Interviewer: The site on this gammaproteobacterial protein, YcgL domain-containing protein D6721_03960, mixes greasy leucines and prolines with polar and charged side chains. How does a nanobody satisfy both kinds of chemistry?

The target sequence is: MVAGAPGWPGDVRGRREAVTEPAEARLQCVVYKGRRHPDVYLYLREGAAFTCVPEGLLRALGPLEAVLHLELHPGRRLAQADVRQVLHQLRTQGYYLQLPPQKTSL

The starting nanobody, our first template, is: QVQLQESGGGLVQPGGSLRLSCAASGSISSIALNGWYRQPPGKQREWVATIVGESKINYADSVKGRFAISRDNAKNTVYLQMNDLKPEDTAVYYCNALTEDSFSWGQGTQVTVSS

Co-folded model of the target and the binder:
Amino acid sequence: MVAGAPGWPGDVRGRREAVTEPAEARLQCVVYKGRRHPDVYLYLREGAAFTCVPEGLLRALGPLEAVLHLELHPGRRLAQADVRQVLHQLRTQGYYLQLPPQKTSL
Amino acid sequence: QVQLQESGGGLVQPGGSLRLSCAASGSISSIALNGWYRQPPGKQREWVATIVGESKINYADSVKGRFAISRDNAKNTVYLQMNDLKPEDTAVYYCNALTEDSFSWGQGTQVTVSS
């Protein structure tokens, strides 16, 4: 991948006083999809080995396919999870498992 | 598909304790992960605790030190021991299970912490 355009104008989206991110608050991860559960996603912290994932869990997910590289930080919004929970698990165990939402529509 | 039934919810005073149970039917030997989540009134569902296999356990910061997840394979049941309960622990508590073949949620059990 070539580098993105460096021409971030800074003010295209309006003015911000928020200082986003100390570098240490950001975390890179790879998102995998397991063949046995196509609606379950495994996040693995960049640099972590799959050995940090319990063997029974890997077996339950089946063959894994990398589907996304993702940068996380506390301000990131995720559709199905609280990013702070995700960061916590990635930091403490090296992985996070995104489970399908409960079907509660009446 | 695995079926889950929660029990043990109820009304309790602040500082009290409850133990929730989540009984599974089906093949328990294939359950890779059990979790507890809760949905407080008017809020989104939030993670509480996870046990993977028999001993890989994680907790949300808000419950760490007060709640304990455990699993009894002989009874096909996962538990959530809740101690030092606070009003903010009021929620419907849901269990879930991931197996090789399925992922299921329970129907929920109400926990109310109020004086």

Designer: We can compare substitutions, each against the best design so far. All structures and binding outcomes here are computed, not measured. Numbering is sequential along each chain, without an antibody scheme.

Interviewer: The binder's N58 in CDR2 hydrogen-bonds to target Q93, while in CDR3 its L98 rests on target H37 and its F103 on target L99 and P100. Does N58S with L98M and F103L outperform the template?

Designer: No, it is predicted to fall far short, with no reliable pose. The blame can't be divided among the three.

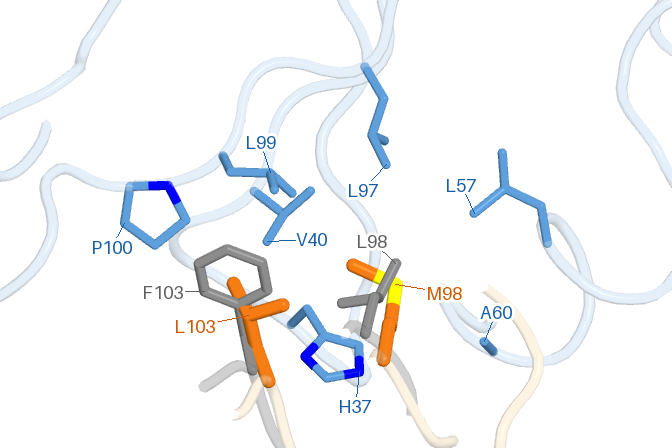
L98M and F103L near target H37, L99 and P100, with old side chains gray, new ones orange and target residues blue. Only one of the repeated predictions is pictured each time, with dashes for its possible hydrogen bonds; a bond that most other predictions lack is treated as absent in the text.

Interviewer: N96 in CDR3 grazes target L99. Does N96K reduce the binder's hold?

Designer: Yes, the predicted hold drops sharply, and no convincing complex forms. A long, charged side chain probably suits that leucine poorly.

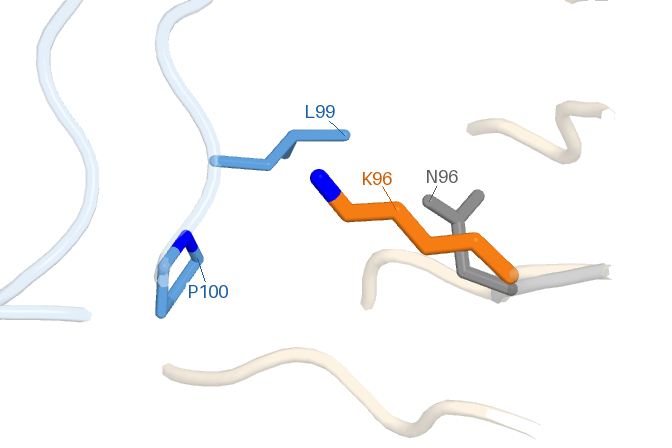
N96K laid onto the template's pose, by target L99 and P100.

Interviewer: Y59 in CDR2 brushes target H88, and L98 lies on target H37. Is Y59R with L98E worse?

Designer: Yes, far worse in the prediction, with no trustworthy pose. Burying a glutamate among the target's nearby leucines could be costly, but either substitution may be responsible.

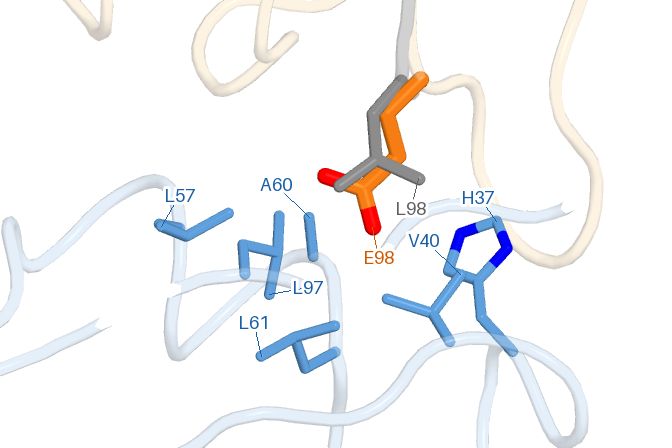
L98E laid onto the template's pose, among target H37, V40, L57 and L97.

Interviewer: S102 in CDR3 just reaches target H37. Does S102Q bind better?

Designer: No, predicted binding is weaker. Glutamine touches H37 just as lightly, and the binder's Y37 now meets target L99, so the contacts don't explain the loss.

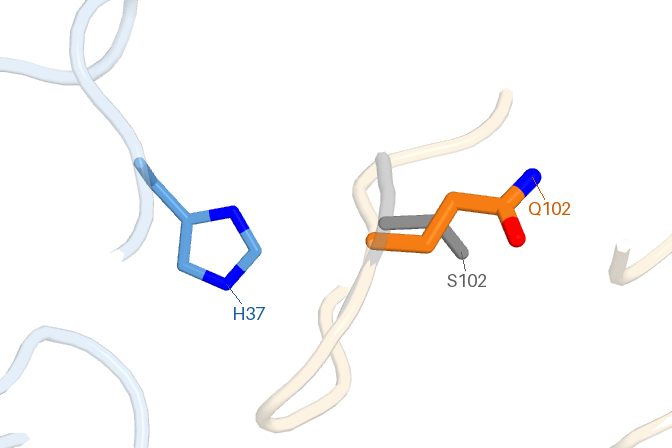
S102Q beside target H37.

Interviewer: L33 in CDR1 skims target L97 and L99. Does L33I loosen the hold?

Designer: Yes, the modelled hold is reduced. Isoleucine sits against L97 but no longer reaches L99. Both residues are greasy, so shape presumably matters.

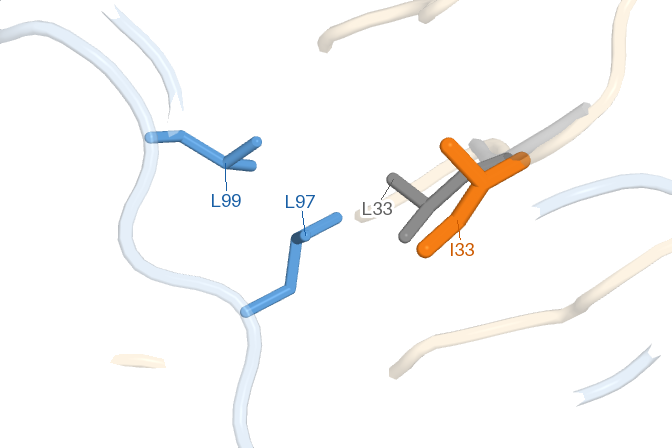
L33I near target L97 and L99.

Interviewer: N96 grazes target L99, D101 grazes target H37, and F103 covers target L99 and P100. Is N96Y with D101R and F103V worse?

Designer: Yes, it is predicted to be worse. Tyrosine leans on L99, arginine only brushes target R36 and H37, and valine keeps P100 alone. Lost aromatic surface or charge repulsion from R36 might contribute.

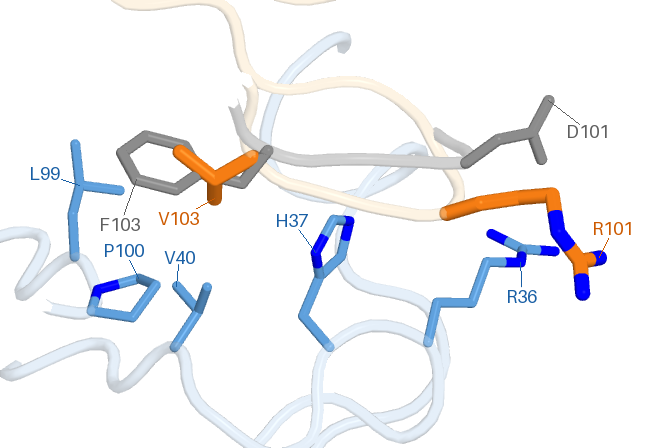
F103V and D101R with target R36, H37, L99 and P100.

Interviewer: V52 in CDR2 sits on target P54 and L57, while L98 and, lightly, S102 touch target H37. Does V52A with L98Y and S102Y beat the template?

Designer: No, its predicted binding is far poorer, and the pose is uncertain. Trimming one greasy contact while crowding another may spoil the fit.

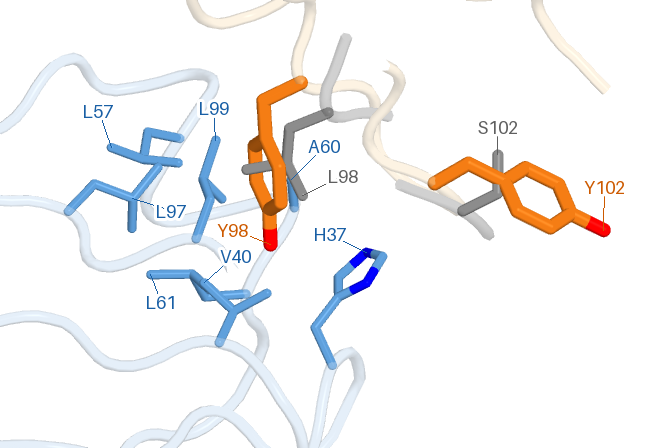
L98Y and S102Y around target H37, V40 and L57.

Interviewer: Does N96V, replacing the asparagine that grazes target L99, weaken the hold?

Designer: No, the predicted hold becomes firmer, and this becomes the template. Valine and the binder's Y37 both settle against L99, while the backbones of binder W47 and Y59 hydrogen-bond to target Q85 and H88, respectively. A compact nonpolar residue seems to suit this spot.

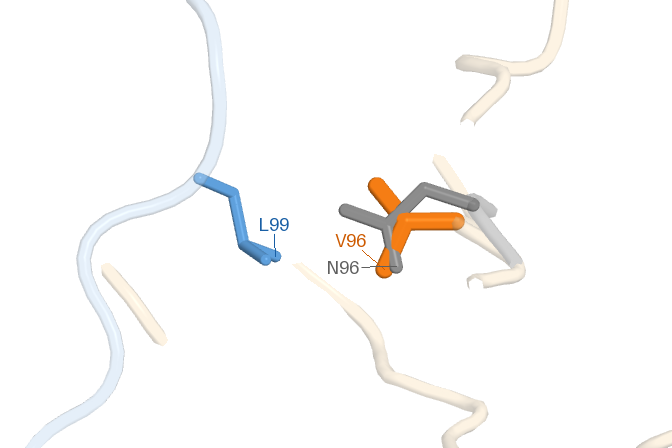
N96V beside target L99.

Interviewer: In CDR2, S55 has no steady partner and K56 lies on target P54. D101 grazes target H37. Is S55I with K56N and D101W worse?

Designer: No, it is predicted to be better, and all three carry forward. N56 nestles against target Q93 and Y95, hydrogen-bonding to the latter, while I55 has no steady contact and W101 only skims target R36 and H37. Binder L33 also gains target L99, though W47 loses contacts. The N56 bond is a plausible contributor, but it isn't isolated.

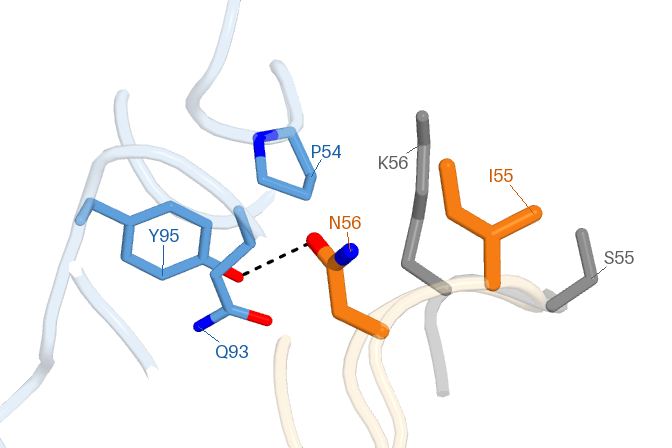
K56N and S55I near target P54, Q93 and Y95.

Interviewer: L33 now rests on target L99. E100 in CDR3 lies along target R59 and A60, forming a salt bridge with R59, and S102 brushes target H37. Does L33F with E100F and S102G do better?

Designer: No, it is predicted to do far worse, without a dependable pose. Added bulk, lost charge or a floppier loop could each matter.

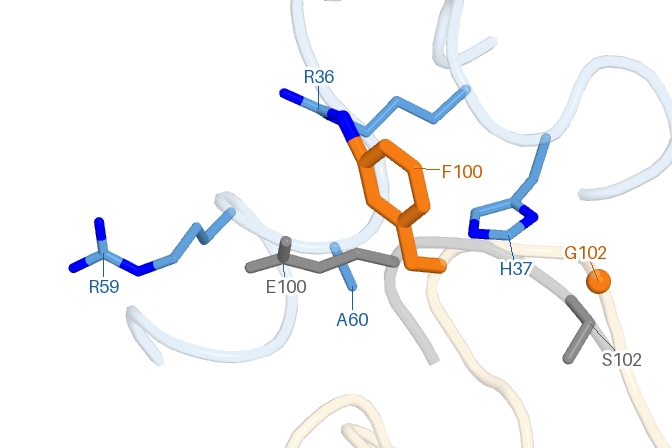
E100F and S102G near target R36, H37, R59 and A60.

Interviewer: Does S102F, at that light contact with target H37, reduce the hold?

Designer: Yes, the computed hold is weaker. The ring still only grazes H37. As with glutamine, extra size seems to buy nothing.

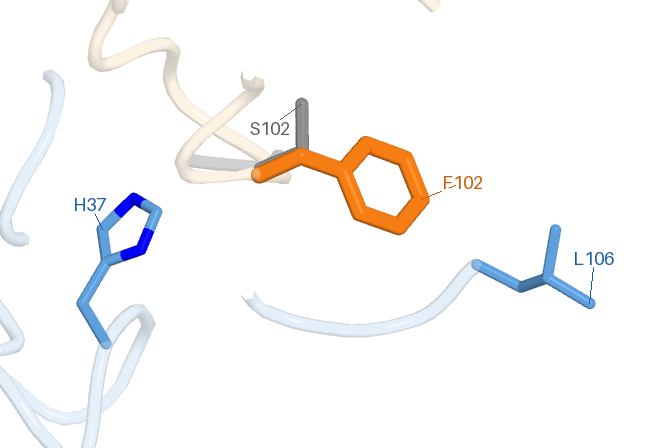
S102F with target H37 and L106.

Interviewer: V96 has no steady target contact in this template. Is reverting it, V96N, worse?

Designer: Yes, far worse in the prediction. Asparagine brushes target L99, and the pose shifts. Despite gains elsewhere, binder A32 and V52 lose target L57, and L33 loses L99. Valine may help mainly by seating the binder.

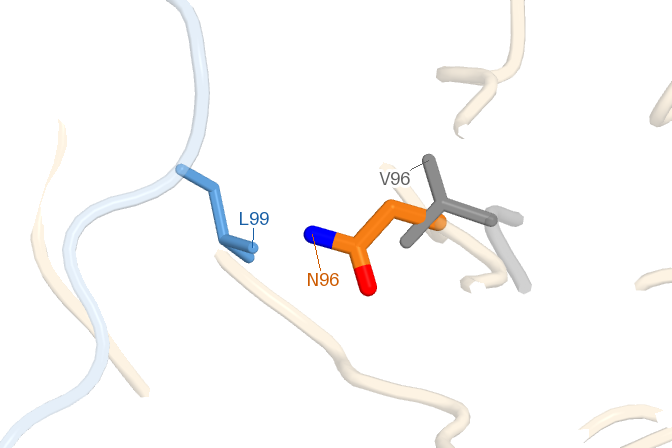
V96N beside target L99.

Interviewer: Y59's backbone hydrogen-bonds to target Q85, E100 pairs with target R59, and F103 covers target L99 and P100. Does Y59E with E100Y and F103L outperform the template?

Designer: No, it is predicted to underperform badly. Y100 hydrogen-bonds to R59 and L103 keeps both partners, but E59 has no steady contact, and binder A32, L33 and V52 again lose their leucines. I suspect Y59E, without proof.

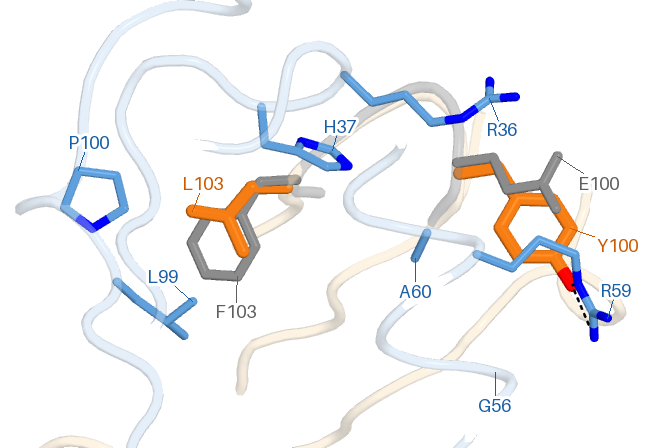
E100Y and F103L with target R59, A60, L99 and P100.

Interviewer: Does L33V with E100Y, changing the residues on target L99 and R59, loosen the hold?

Designer: No, the modelled hold tightens, making this the template. V33 sits on target L97, although binder A32 loses target L57. Y100 lies along target R59 and A60 and makes a backbone hydrogen bond with target R36. The salt bridge seems dispensable, but this design can't apportion credit.

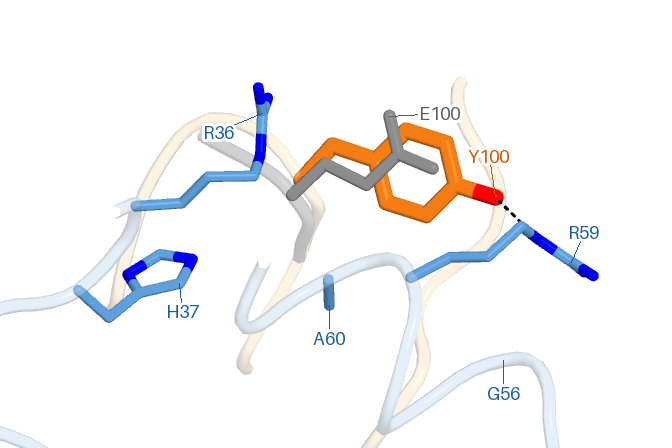
E100Y near target R36, R59 and A60.

Interviewer: I55 now rests on target P54, N56 bonds to target Y95, and W101 skims target R36 and H37. Is I55M with N56T and W101M worse?

Designer: Yes, predicted binding is far worse. M55 leaves P54, T56 loses the hydrogen bond, and M101 merely brushes H37. CDR2's loosened grip is the likeliest cause.

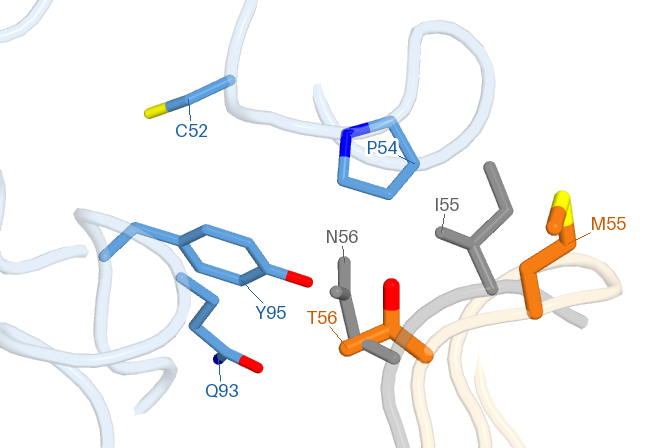
N56T and I55M near target P54, Q93 and Y95.

Interviewer: T99 in CDR3 makes a backbone hydrogen bond with target H37. Does T99D bind better?

Designer: No, they are predicted to perform alike, so threonine stays. The bond survives, presumably because it doesn't need the side chain.

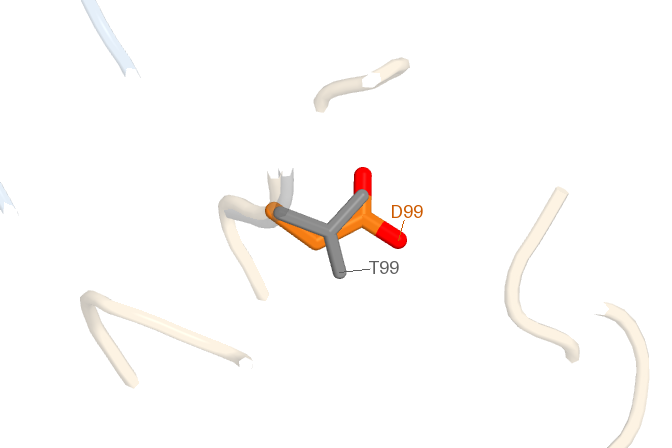
T99D, with no target residue close enough to be drawn.

Interviewer: Y100 touches target R36, R59 and A60. Does Y100E reduce the hold?

Designer: No, the predicted hold is about the same, and tyrosine stays. Glutamate keeps only A60. That tolerance indirectly points to L33V as the source of the earlier gain.

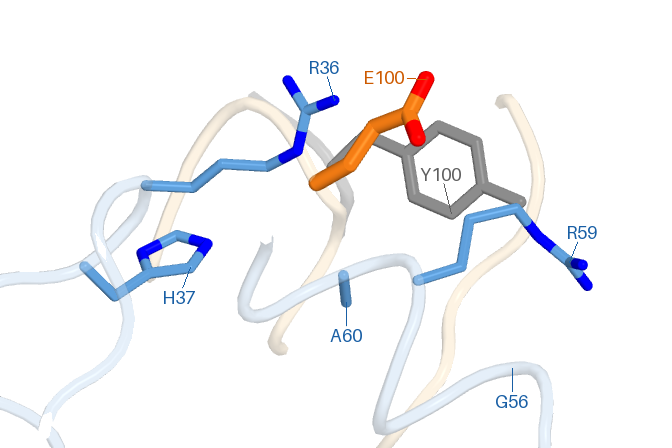
Y100E near target R36, R59 and A60.

Interviewer: Is L98Q, at the leucine on target H37, worse?

Designer: Yes, it is predicted to be far worse, with no credible pose. A polar amide probably can't replace leucine in these largely greasy surroundings. Methionine, glutamate and tyrosine also appeared in poor designs, so shape may count too.

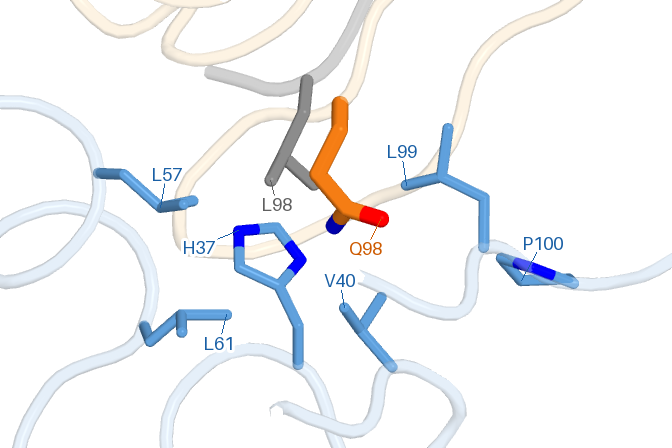
L98Q laid onto the template's pose, among target H37, V40, L57 and L61.

Interviewer: Y100 lies along target R59 and A60, W101 skims target R36 and H37, and F103 covers target L99 and P100. Does Y100E with W101E and F103L outperform the template?

Designer: No, predicted binding is comparable, so the template stands. E100 and L103 keep those partners, and E101 brushes H37. Aromatic rings seem optional here.

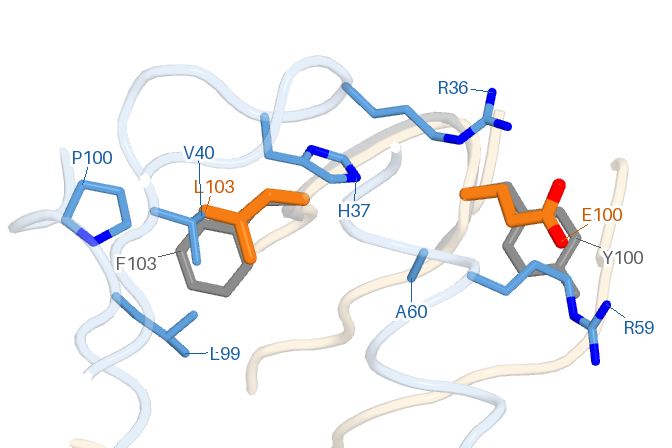
Y100E and F103L with target R59, A60, L99 and P100.

Interviewer: Which design is best overall?

Designer: The one carrying L33V, S55I, K56N, N96V, E100Y and D101W. It has a confidently modelled interface and is predicted to bind far better than the start.

Its sequence is: QVQLQESGGGLVQPGGSLRLSCAASGSISSIAVNGWYRQPPGKQREWVATIVGEININYADSVKGRFAISRDNAKNTVYLQMNDLKPEDTAVYYCVALTYWSFSWGQGTQVTVSS

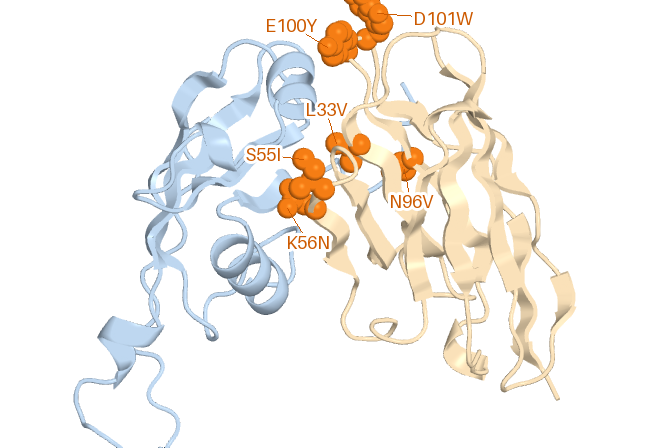
The whole final complex, target pale blue and binder pale orange, with side chains that differ from the start as orange spheres.

Interviewer: What does this target want from a binder?

Designer: The predictions most clearly favor leucine at binder position 98, against target H37, and valine at 96, near target L99. They also favor valine at 33 on target L97, though isoleucine there fares worse than leucine.

In CDR2, the favored design puts greasy V52 and I55 on target P54, with the amides of N56 and N58 bonding to target Y95 and Q93, and Y59's backbone to target Q85. Those residues were only changed in groups, so their individual worth is uncertain. Framework R45, W47 and W105 add contacts around target Q85 and Q102.

Binder positions 99 to 101 appear tolerant, even of acids, and 103 can cover target L99 and P100 with phenylalanine or leucine. The predictions argue against polar or charged side chains at 96 and 98, and against enlarging S102.